# Substitutions in an antibody Fv against a DjlA N-terminal domain-containing protein

The starting design is an antibody Fv facing a co-chaperone DjlA N-terminal domain-containing protein from Bacteroidota. All structures and binding effects here are computed, not measured.

Target: MYTNVVNNQDQALCHLFFHCCLEDNQFTEAEMDNLSGKLVTLGLQPKVHIKDELISYRSYKPSITSENEKAYLAWLIQLIRPVNELALYSYCVELCISDPTLDAREASFLSLLAEILDIRPDIAMIIEKLMAQRKTVELQKVF

Starting design: VH: EVQLVESGGGLVQPGGSLRLSCAASEFTISDYIMSWVRQAPGKGLEWVSVIISTGVTNYADSVKGRFTISRDSSKNTLYLQMNSLRAEDTAVYYCARNLQPGAYEYWGQGTLVTVSS VL: DIQMTQPPSPLFASVGDRVTITCRASQSIYDWLAWYQQKPGKAPKLLIYKADTLHSGVPSRFSGSGSETEFTLTISSLQPDDFATYYCQQDNDFPFTFGQGTKVEIK

The two are predicted to dock like this:
Amino acid sequence: MYTNVVNNQDQALCHLFFHCCLEDNQFTEAEMDNLSGKLVTLGLQPKVHIKDELISYRSYKPSITSENEKAYLAWLIQLIRPVNELALYSYCVELCISDPTLDAREASFLSLLAEILDIRPDIAMIIEKLMAQRKTVELQKVF
Amino acid sequence: EVQLVESGGGLVQPGGSLRLSCAASEFTISDYIMSWVRQAPGKGLEWVSVIISTGVTNYADSVKGRFTISRDSSKNTLYLQMNSLRAEDTAVYYCARNLQPGAYEYWGQGTLVTVSS
Amino acid sequence: DIQMTQPPSPLFASVGDRVTITCRASQSIYDWLAWYQQKPGKAPKLLIYKADTLHSGVPSRFSGSGSETEFTLTISSLQPDDFATYYCQQDNDFPFTFGQGTKVEIK
Repeated sequence: MYTNVVNNQDQALCHLFFHCCLEDNQFTEAEMDNLSGKLVTLGLQPKVHIKDELISYRSYKPSITSENEKAYLAWLIQLIRPVNELALYSYCVELCISDPTLDAREASFLSLLAEILDIRPDIAMIIEKLMAQRKTVELQKVF
Repeated sequence: EVQLVESGGGLVQPGGSLRLSCAASEFTISDYIMSWVRQAPGKGLEWVSVIISTGVTNYADSVKGRFTISRDSSKNTLYLQMNSLRAEDTAVYYCARNLQPGAYEYWGQGTLVTVSS
Repeated sequence: DIQMTQPPSPLFASVGDRVTITCRASQSIYDWLAWYQQKPGKAPKLLIYKADTLHSGVPSRFSGSGSETEFTLTISSLQPDDFATYYCQQDNDFPFTFGQGTKVEIK
């Protein structure tokens, strides 16, 4: 049960980012290093043991279903207590995209997250488009 | 004005059960994070349980598996079902509306639970 | 669990004194710290949340400061109504934990 292992703001943010990255439960060492770098930039590395938190996430991830995902995300968000919700959403979109497109599961997850964060659908769509375009430039090296 | 009124406290033997109620007025209980906090006689404050607006709950380790927080939106009432009571559960029990997950902005008057042989 | 430590009780003071009460967390809680006032037979009353934000209706003589692990509640000029027990409480980590309380008594 995720309420037993995710108990503070730092864990909740870390687990939210895991949830963005590990939708298919695959995670390369390079992807872990990239995620760790983002957590360091946000000041989280000394406050969480990332490898232990990943073990914890994997222990409960199979119990997260389409029926309970909204409640799970609400648990995380109430711990994070975001004041910069658009920025948080943009980090999540960036982590979800491995290419410039979103699959149906990623789109569903991001829709639930935007709802919980009280982000207007038109603003959420602009953020998704912005992040997808930035990813396209990264991969193709063309504007 | 926001009001919270607890009831259901009393004397109970170890191993017994009680159900505490907290009637809320001037706000809809299911729109807020609600908590139970207790205070043993002459002692400090201890968080017991929380329910967030989506219905997700959490508990202190000392009560986990024995206590259940719930709410009834039609009666605008928060509940704490306490089972397998122990002497160390003796306390005044407060319900509270959270400003944040742990910051308690409105409190009831409290209801005393005494667990004694 | 995060342990919250307050100075031993009681703290003796006179009306008009500047009173400071400290609170130390066993690990960083950022600024997720609240202060409560409690009088005998009454429920606690929220004074300050997020370390330094005064709750609505609380007199301006109360203030909070600190971050990470060290926090202070200050009463700039103690009034007769301020003789009470003061608790700090962290809301960074479940379980949310309180200090043991600091009772402010008349000198």

Numbering is sequential along each chain. Heavy-chain CDR-H2 rests on a helical target patch comprising Ala71, Ala74, Trp75 and Gln78. The light chain hydrogen-bonds to target Asn7 through Asp10 and to Lys47, and both chains meet at target Arg81.

## Light-chain Asp93Leu

Light-chain Asp93, in CDR-L3, lies against target Asn8 and hydrogen-bonds to it. Predicted binding strength for the Asp93Leu variant is far lower than for the running best, here the starting design. No reliable pose emerges, so any explanation is tentative, but leucine cannot supply a side-chain hydrogen bond to this polar loop.

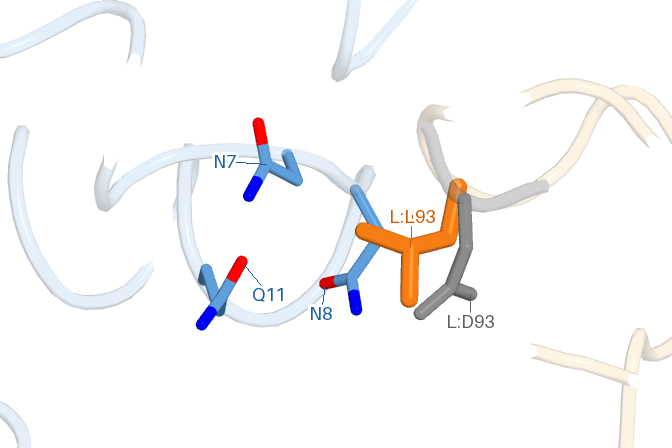
Light-chain Asp93Leu is overlaid on the earlier pose near target Asn7, Asn8 and Gln11, with the old side chain gray, the new one orange and target residues blue. In every panel, a dashed line is a polar contact in that particular model; some don't hold up in repeat predictions, and the text doesn't count them.

## Heavy-chain Pro101Ile

Heavy-chain Pro101, in CDR-H3, rests against target Arg81. The Pro101Ile change greatly helps predicted binding and is carried forward. Isoleucine keeps that contact and reaches target Gln78, while heavy-chain Gln100 also settles against Arg81. The extended nonpolar side chain, and perhaps a freer backbone, probably outweigh some lost CDR-H2 contacts with the target alanines.

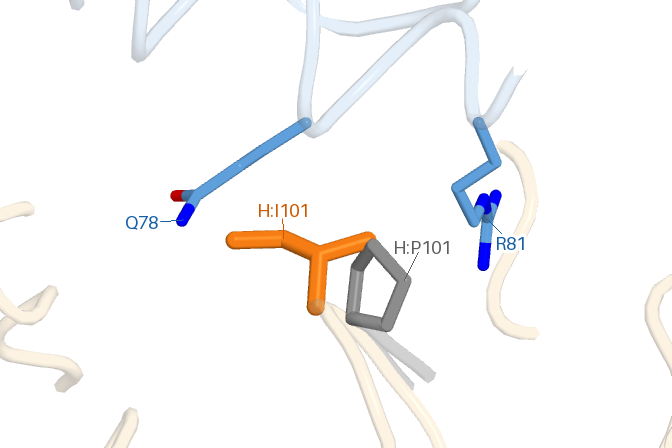
Heavy-chain Pro101Ile is shown with target Gln78 and Arg81.

## Heavy-chain Thr54Val and light-chain Asp93Ser

Heavy-chain Thr54 now touches target Ala71, and light-chain Asp93 still bonds to target Asn8. Adding Thr54Val and Asp93Ser is expected to make binding tighter, and this design becomes the running best.

Valine covers target Ala71 and Ala74, while serine preserves the Asn8 hydrogen bond. Heavy-chain Ile52 and Val56 also gain contacts with those alanines, though Ile52 leaves target Gln78. Trading a hydroxyl for a methyl plausibly suits this nonpolar patch, but neither substitution can take sole credit.

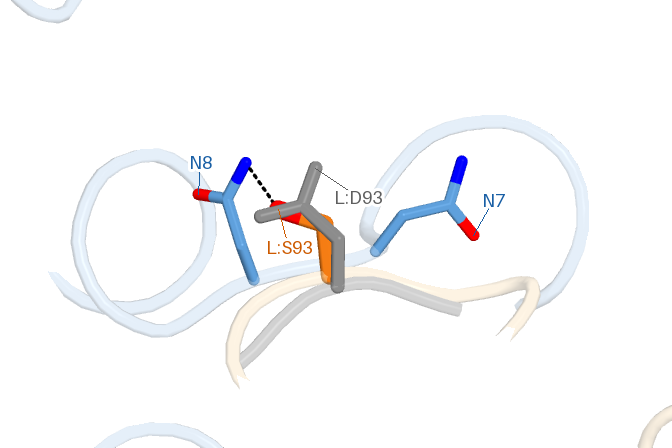
Light-chain Asp93Ser is shown with target Asn7 and Asn8.

## Heavy-chain Ile33Thr

Heavy-chain Ile33, in CDR-H1, leans on target Gln78. Ile33Thr is likely a wash for predicted binding and is not kept. Threonine only grazes Gln78, while heavy-chain Ile101 picks up target Trp75, so the original contact seems minor or easily offset.

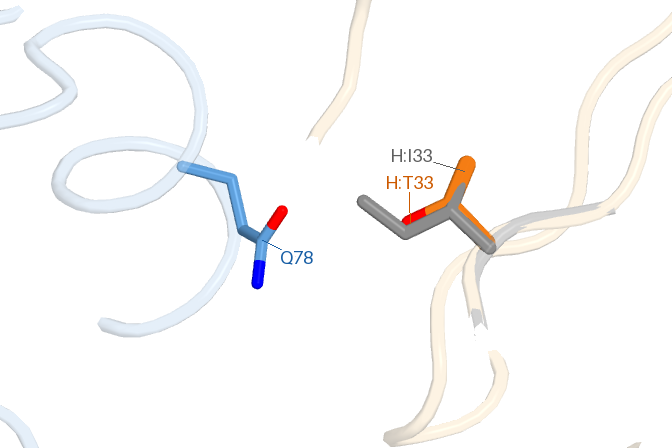
Heavy-chain Ile33Thr is shown beside target Gln78.

## Heavy-chain Ile52Leu and light-chain Phe94Ile

Heavy-chain Ile52 sits against target Ala74 and Trp75. Light-chain Phe94 touches target Asn7, Trp75 and Leu79, and shares a backbone hydrogen bond with Asn7. With Ile52Leu and Phe94Ile, modelled affinity is maintained, and the running best stands.

Leucine trades Ala74 for target Gln78, and isoleucine loses Leu79. Light-chain Ser93 drops its bond to target Asn8, but heavy-chain Asn58 bonds to the target Thr3 backbone and heavy-chain Ile101 reaches Trp75. Gains and losses may cancel.

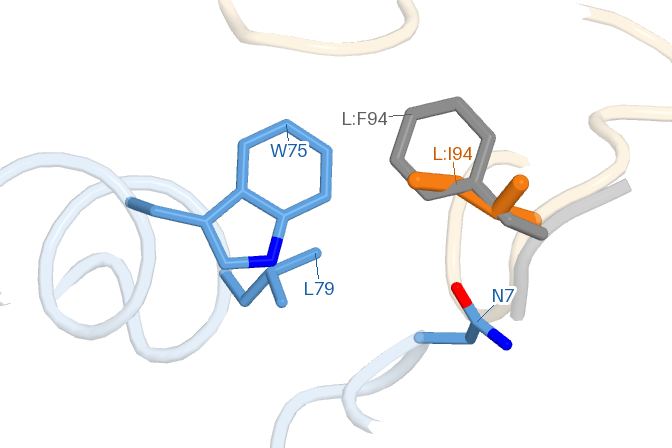
Light-chain Phe94Ile is shown with target Asn7, Trp75 and Leu79.

## Heavy-chain Ile52Gly and light-chain Asp91Ile

Heavy-chain Ile52 covers target Ala74 and Trp75, while light-chain Asp91 holds target Arg81 through a salt bridge and a backbone hydrogen bond. Predicted binding strength with Ile52Gly and Asp91Ile is lower than for the running best.

Glycine merely brushes target Gln78, and isoleucine retains only the backbone bond. Lost packing, lost charge pairing or both could be responsible, despite new contacts from heavy-chain Ser53 and Ile101.

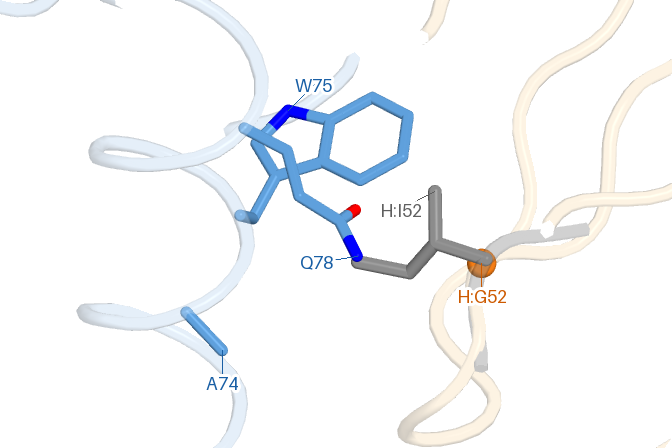
Heavy-chain Ile52Gly is shown with target Ala74, Trp75 and Gln78.

## Light-chain Tyr30Lys

Light-chain Tyr30, in CDR-L1, lies across target Gln9, Asp10 and Lys47, hydrogen-bonding to the latter two. The Tyr30Lys change is neutral for computed binding, so tyrosine stays. Lysine bonds to Gln9 and forms a salt bridge with Asp10. Repulsion from Lys47 and loss of the light-chain Trp32 bond to Gln9 probably offset those gains.

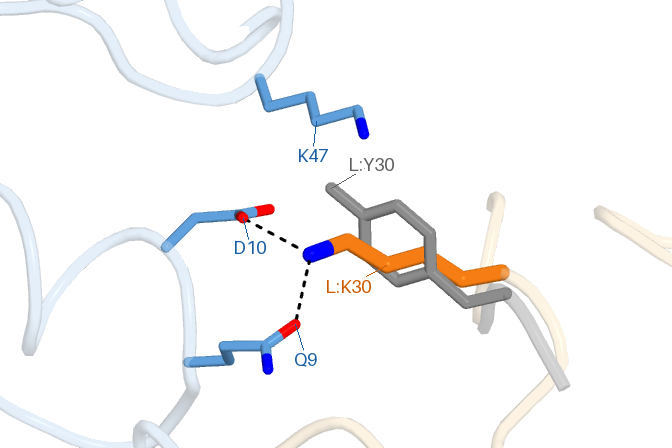
Light-chain Tyr30Lys is shown with target Gln9, Asp10 and Lys47.

## Heavy-chain Ile52Arg and Val56Ile

Heavy-chain Ile52 and Val56 share target Trp75 and touch target Ala74 and Ala71, respectively. Adding Ile52Arg and Val56Ile is predicted to make binding much weaker. The pose is too uncertain to read contacts from. A long, charged arginine may suit this nonpolar patch poorly, although added bulk at position 56 could contribute.

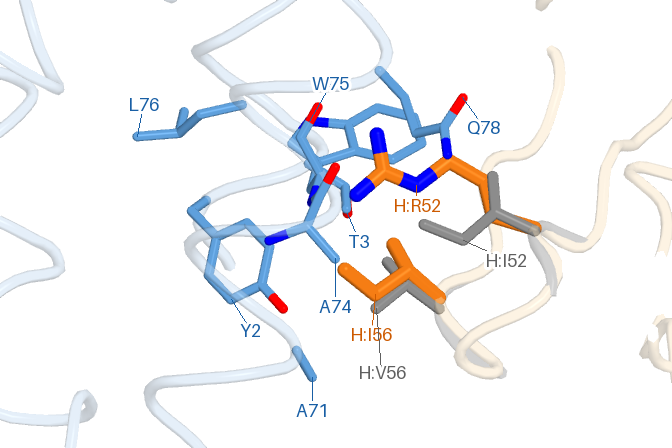
Heavy-chain Ile52Arg and Val56Ile are overlaid on the earlier pose near target Ala71, Ala74, Trp75 and Gln78.

## Heavy-chain Asn58Ala and light-chain Phe94Leu

Heavy-chain Asn58 and light-chain Phe94 both meet target Trp75, with Phe94 also touching target Asn7 and Leu79. Asn58Ala with Phe94Leu is predicted to be a wash, and neither is kept. Both new residues still reach Trp75, and leucine keeps the Asn7 contacts while losing Leu79. The asparagine's amide appears dispensable.

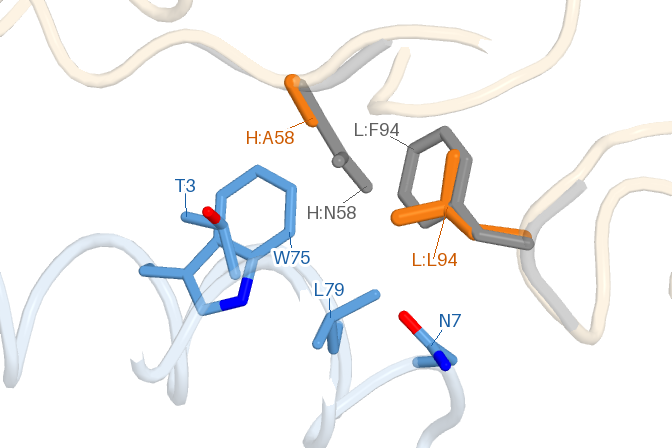
Heavy-chain Asn58Ala and light-chain Phe94Leu are shown with target Thr3, Asn7, Trp75 and Leu79.

## Heavy-chain Val54Ser

Heavy-chain Val54 spans target Ala71 and Ala74. The Val54Ser variant's modelled affinity decreases. Serine hardly reaches Ala74, and heavy-chain Ile52 loses that residue too. This isolated substitution suggests that the alanines' methyl groups favor a branched nonpolar partner over a small polar one.

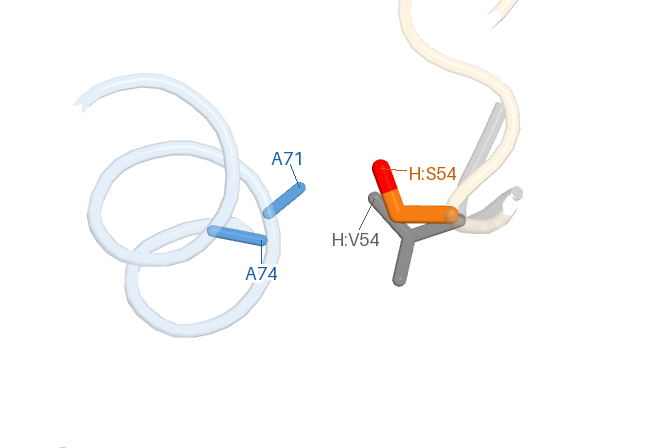
Heavy-chain Val54Ser is shown with target Ala71 and Ala74.

## Light-chain Phe94Leu

Light-chain Phe94 bridges target Asn7, Trp75 and Leu79. Computed binding strength for Phe94Leu alone seems level with the running best, which stays. Leucine keeps the backbone bond and gives up only Leu79. Neighbors may compensate: heavy-chain Ile101 reaches Trp75 and Leu79, and heavy-chain Asn58 bonds to the target Thr3 backbone.

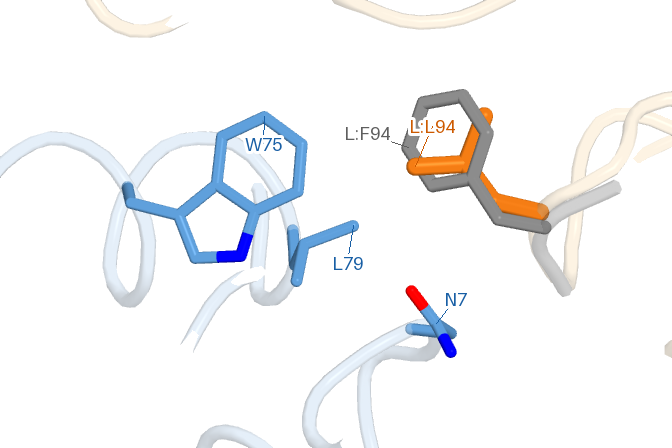
Light-chain Phe94Leu is shown with target Asn7, Trp75 and Leu79.

## Heavy-chain Ile52Phe and Gln100Ser

Heavy-chain Ile52 contacts target Ala74 and Trp75, and heavy-chain Gln100 lies along target Arg81. Together, Ile52Phe and Gln100Ser hurt predicted binding badly. Phenylalanine keeps Trp75 but exchanges Ala74 for target Gln78, serine makes no lasting contact, and heavy-chain Ile101 gains target Leu79. An awkwardly fitting ring, reduced packing around Arg81 or both may explain the drop.

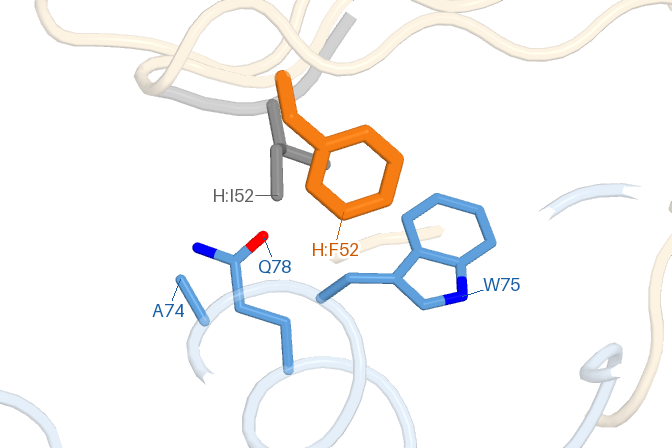
Heavy-chain Ile52Phe is shown with target Ala74, Trp75 and Gln78.

## Heavy-chain Ile52Phe and light-chain Phe94Tyr

Heavy-chain Ile52 and light-chain Phe94 both press against target Trp75. Adding Ile52Phe and Phe94Tyr is expected to make binding far weaker. This design has no dependable pose. Suspicion falls on Ile52Phe, which it shares with the previous design, but that substitution is never tested alone, and tyrosine's hydroxyl could also fit poorly.

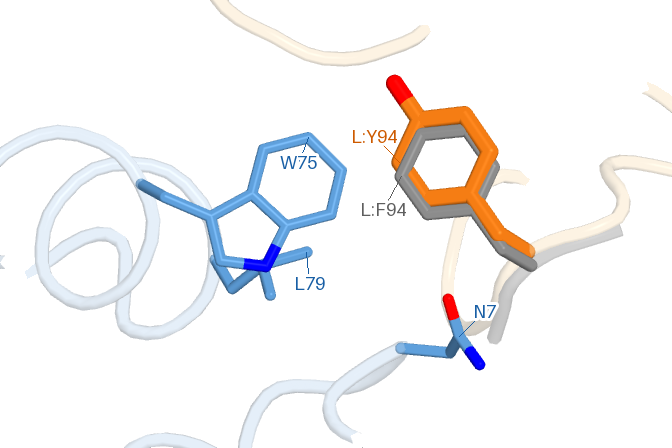
Light-chain Phe94Tyr is shown with target Asn7, Trp75 and Leu79.

## Heavy-chain Asn58Arg

Heavy-chain Asn58, in CDR-H2, touches target Trp75. Asn58Arg is likely a wash for modelled binding and is not kept. Arginine retains Trp75, lies along target Thr3 and Asn4, and hydrogen-bonds to target Asn7 and the Thr3 backbone. These richer contacts do not explain the flat result, though ordering and desolvating arginine may carry a cost.

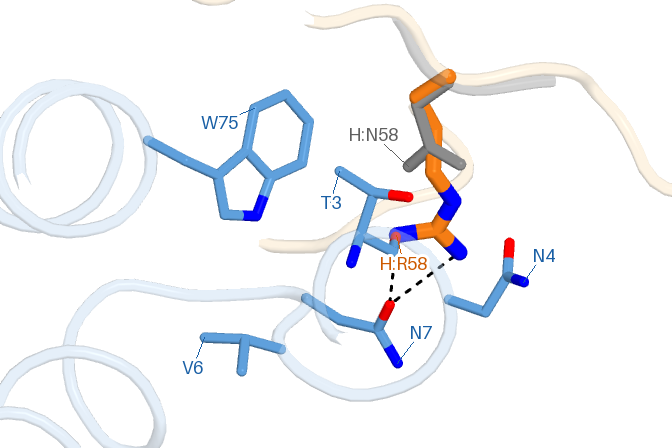
Heavy-chain Asn58Arg is shown with target Thr3, Asn4, Asn7 and Trp75.

## Heavy-chain Ala103Val

Heavy-chain Ala103, in CDR-H3, has no consistent contact with the target. The Ala103Val variant's predicted affinity is maintained, and alanine stays. Valine makes no lasting contact either, which probably explains the result, despite small contact shifts elsewhere.

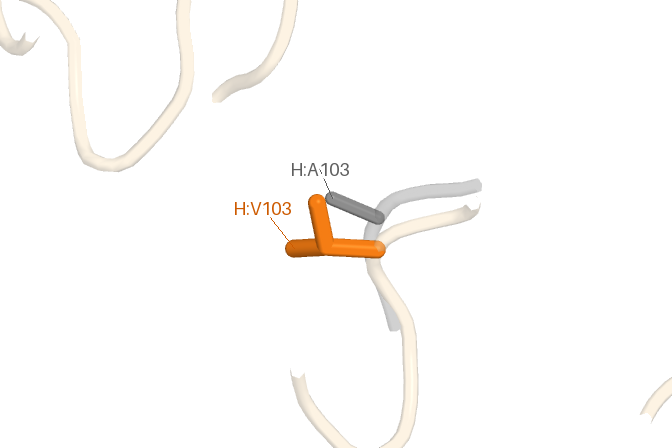
Heavy-chain Ala103Val is shown with no target residue close enough to draw.

## Light-chain Phe94Trp

Light-chain Phe94 nestles among target Asn7, Trp75 and Leu79. Predicted binding strength for the Phe94Trp variant is lower than for the running best. Tryptophan keeps the backbone bond but loses Leu79, and light-chain Tyr30 slips off target Gln9. Designs with leucine or isoleucine here lose Leu79 without penalty, so the larger ring's fit is the likelier problem.

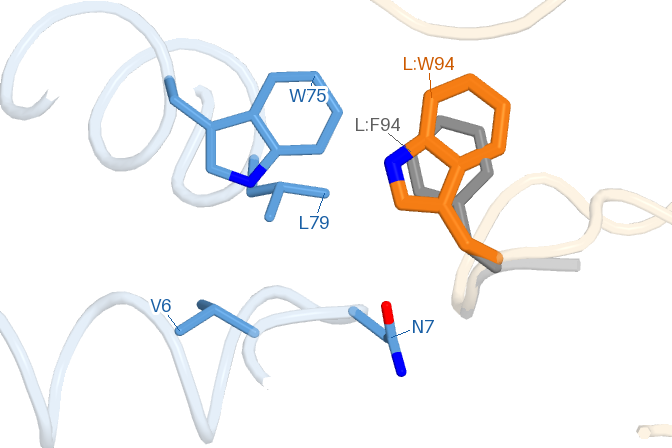
Light-chain Phe94Trp is shown with target Val6, Asn7, Trp75 and Leu79.

## The final design and what the target favors

The best design overall carries heavy-chain Thr54Val and Pro101Ile with light-chain Asp93Ser. It is predicted to bind far better than the start, with a confidently modelled interface.

Final design: VH: EVQLVESGGGLVQPGGSLRLSCAASEFTISDYIMSWVRQAPGKGLEWVSVIISVGVTNYADSVKGRFTISRDSSKNTLYLQMNSLRAEDTAVYYCARNLQIGAYEYWGQGTLVTVSS VL: DIQMTQPPSPLFASVGDRVTITCRASQSIYDWLAWYQQKPGKAPKLLIYKADTLHSGVPSRFSGSGSETEFTLTISSLQPDDFATYYCQQDNSFPFTFGQGTKVEIK

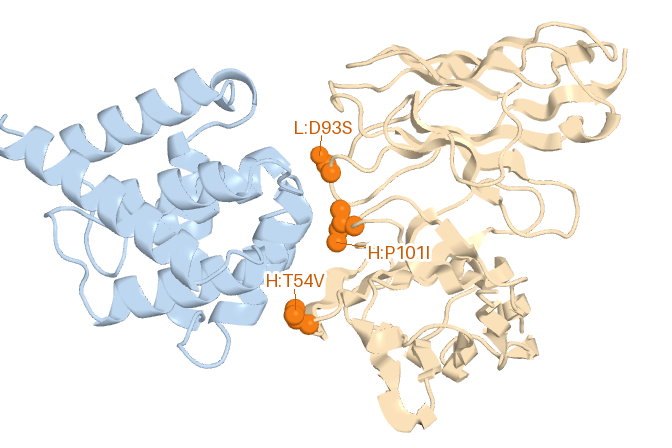
The final complex is shown with the target pale blue, the binder pale orange and side chains that differ from the start as orange spheres.

The predictions favor medium-sized aliphatic side chains against the target surface from Ala71 to Arg81. Heavy-chain Ile101 and Val54 have the clearest support. Heavy-chain position 52 appears to suit isoleucine or leucine, while light-chain position 94 accepts phenylalanine, leucine or isoleucine, each keeping the backbone bond to target Asn7.

For the polar contacts, the predictions favor a small hydrogen-bonding residue at light-chain position 93, facing target Asn8, and are consistent with keeping light-chain Asp91 and heavy-chain Gln100 around target Arg81. Heavy-chain positions 33, 58 and 103 and light-chain position 30 tolerate the substitutions tried without gaining from them.

The predictions argue against serine at heavy-chain 54, leucine at light-chain 93 and tryptophan at light-chain 94. Glycine, arginine and phenylalanine at heavy-chain 52 also look risky, although that evidence comes only from paired substitutions.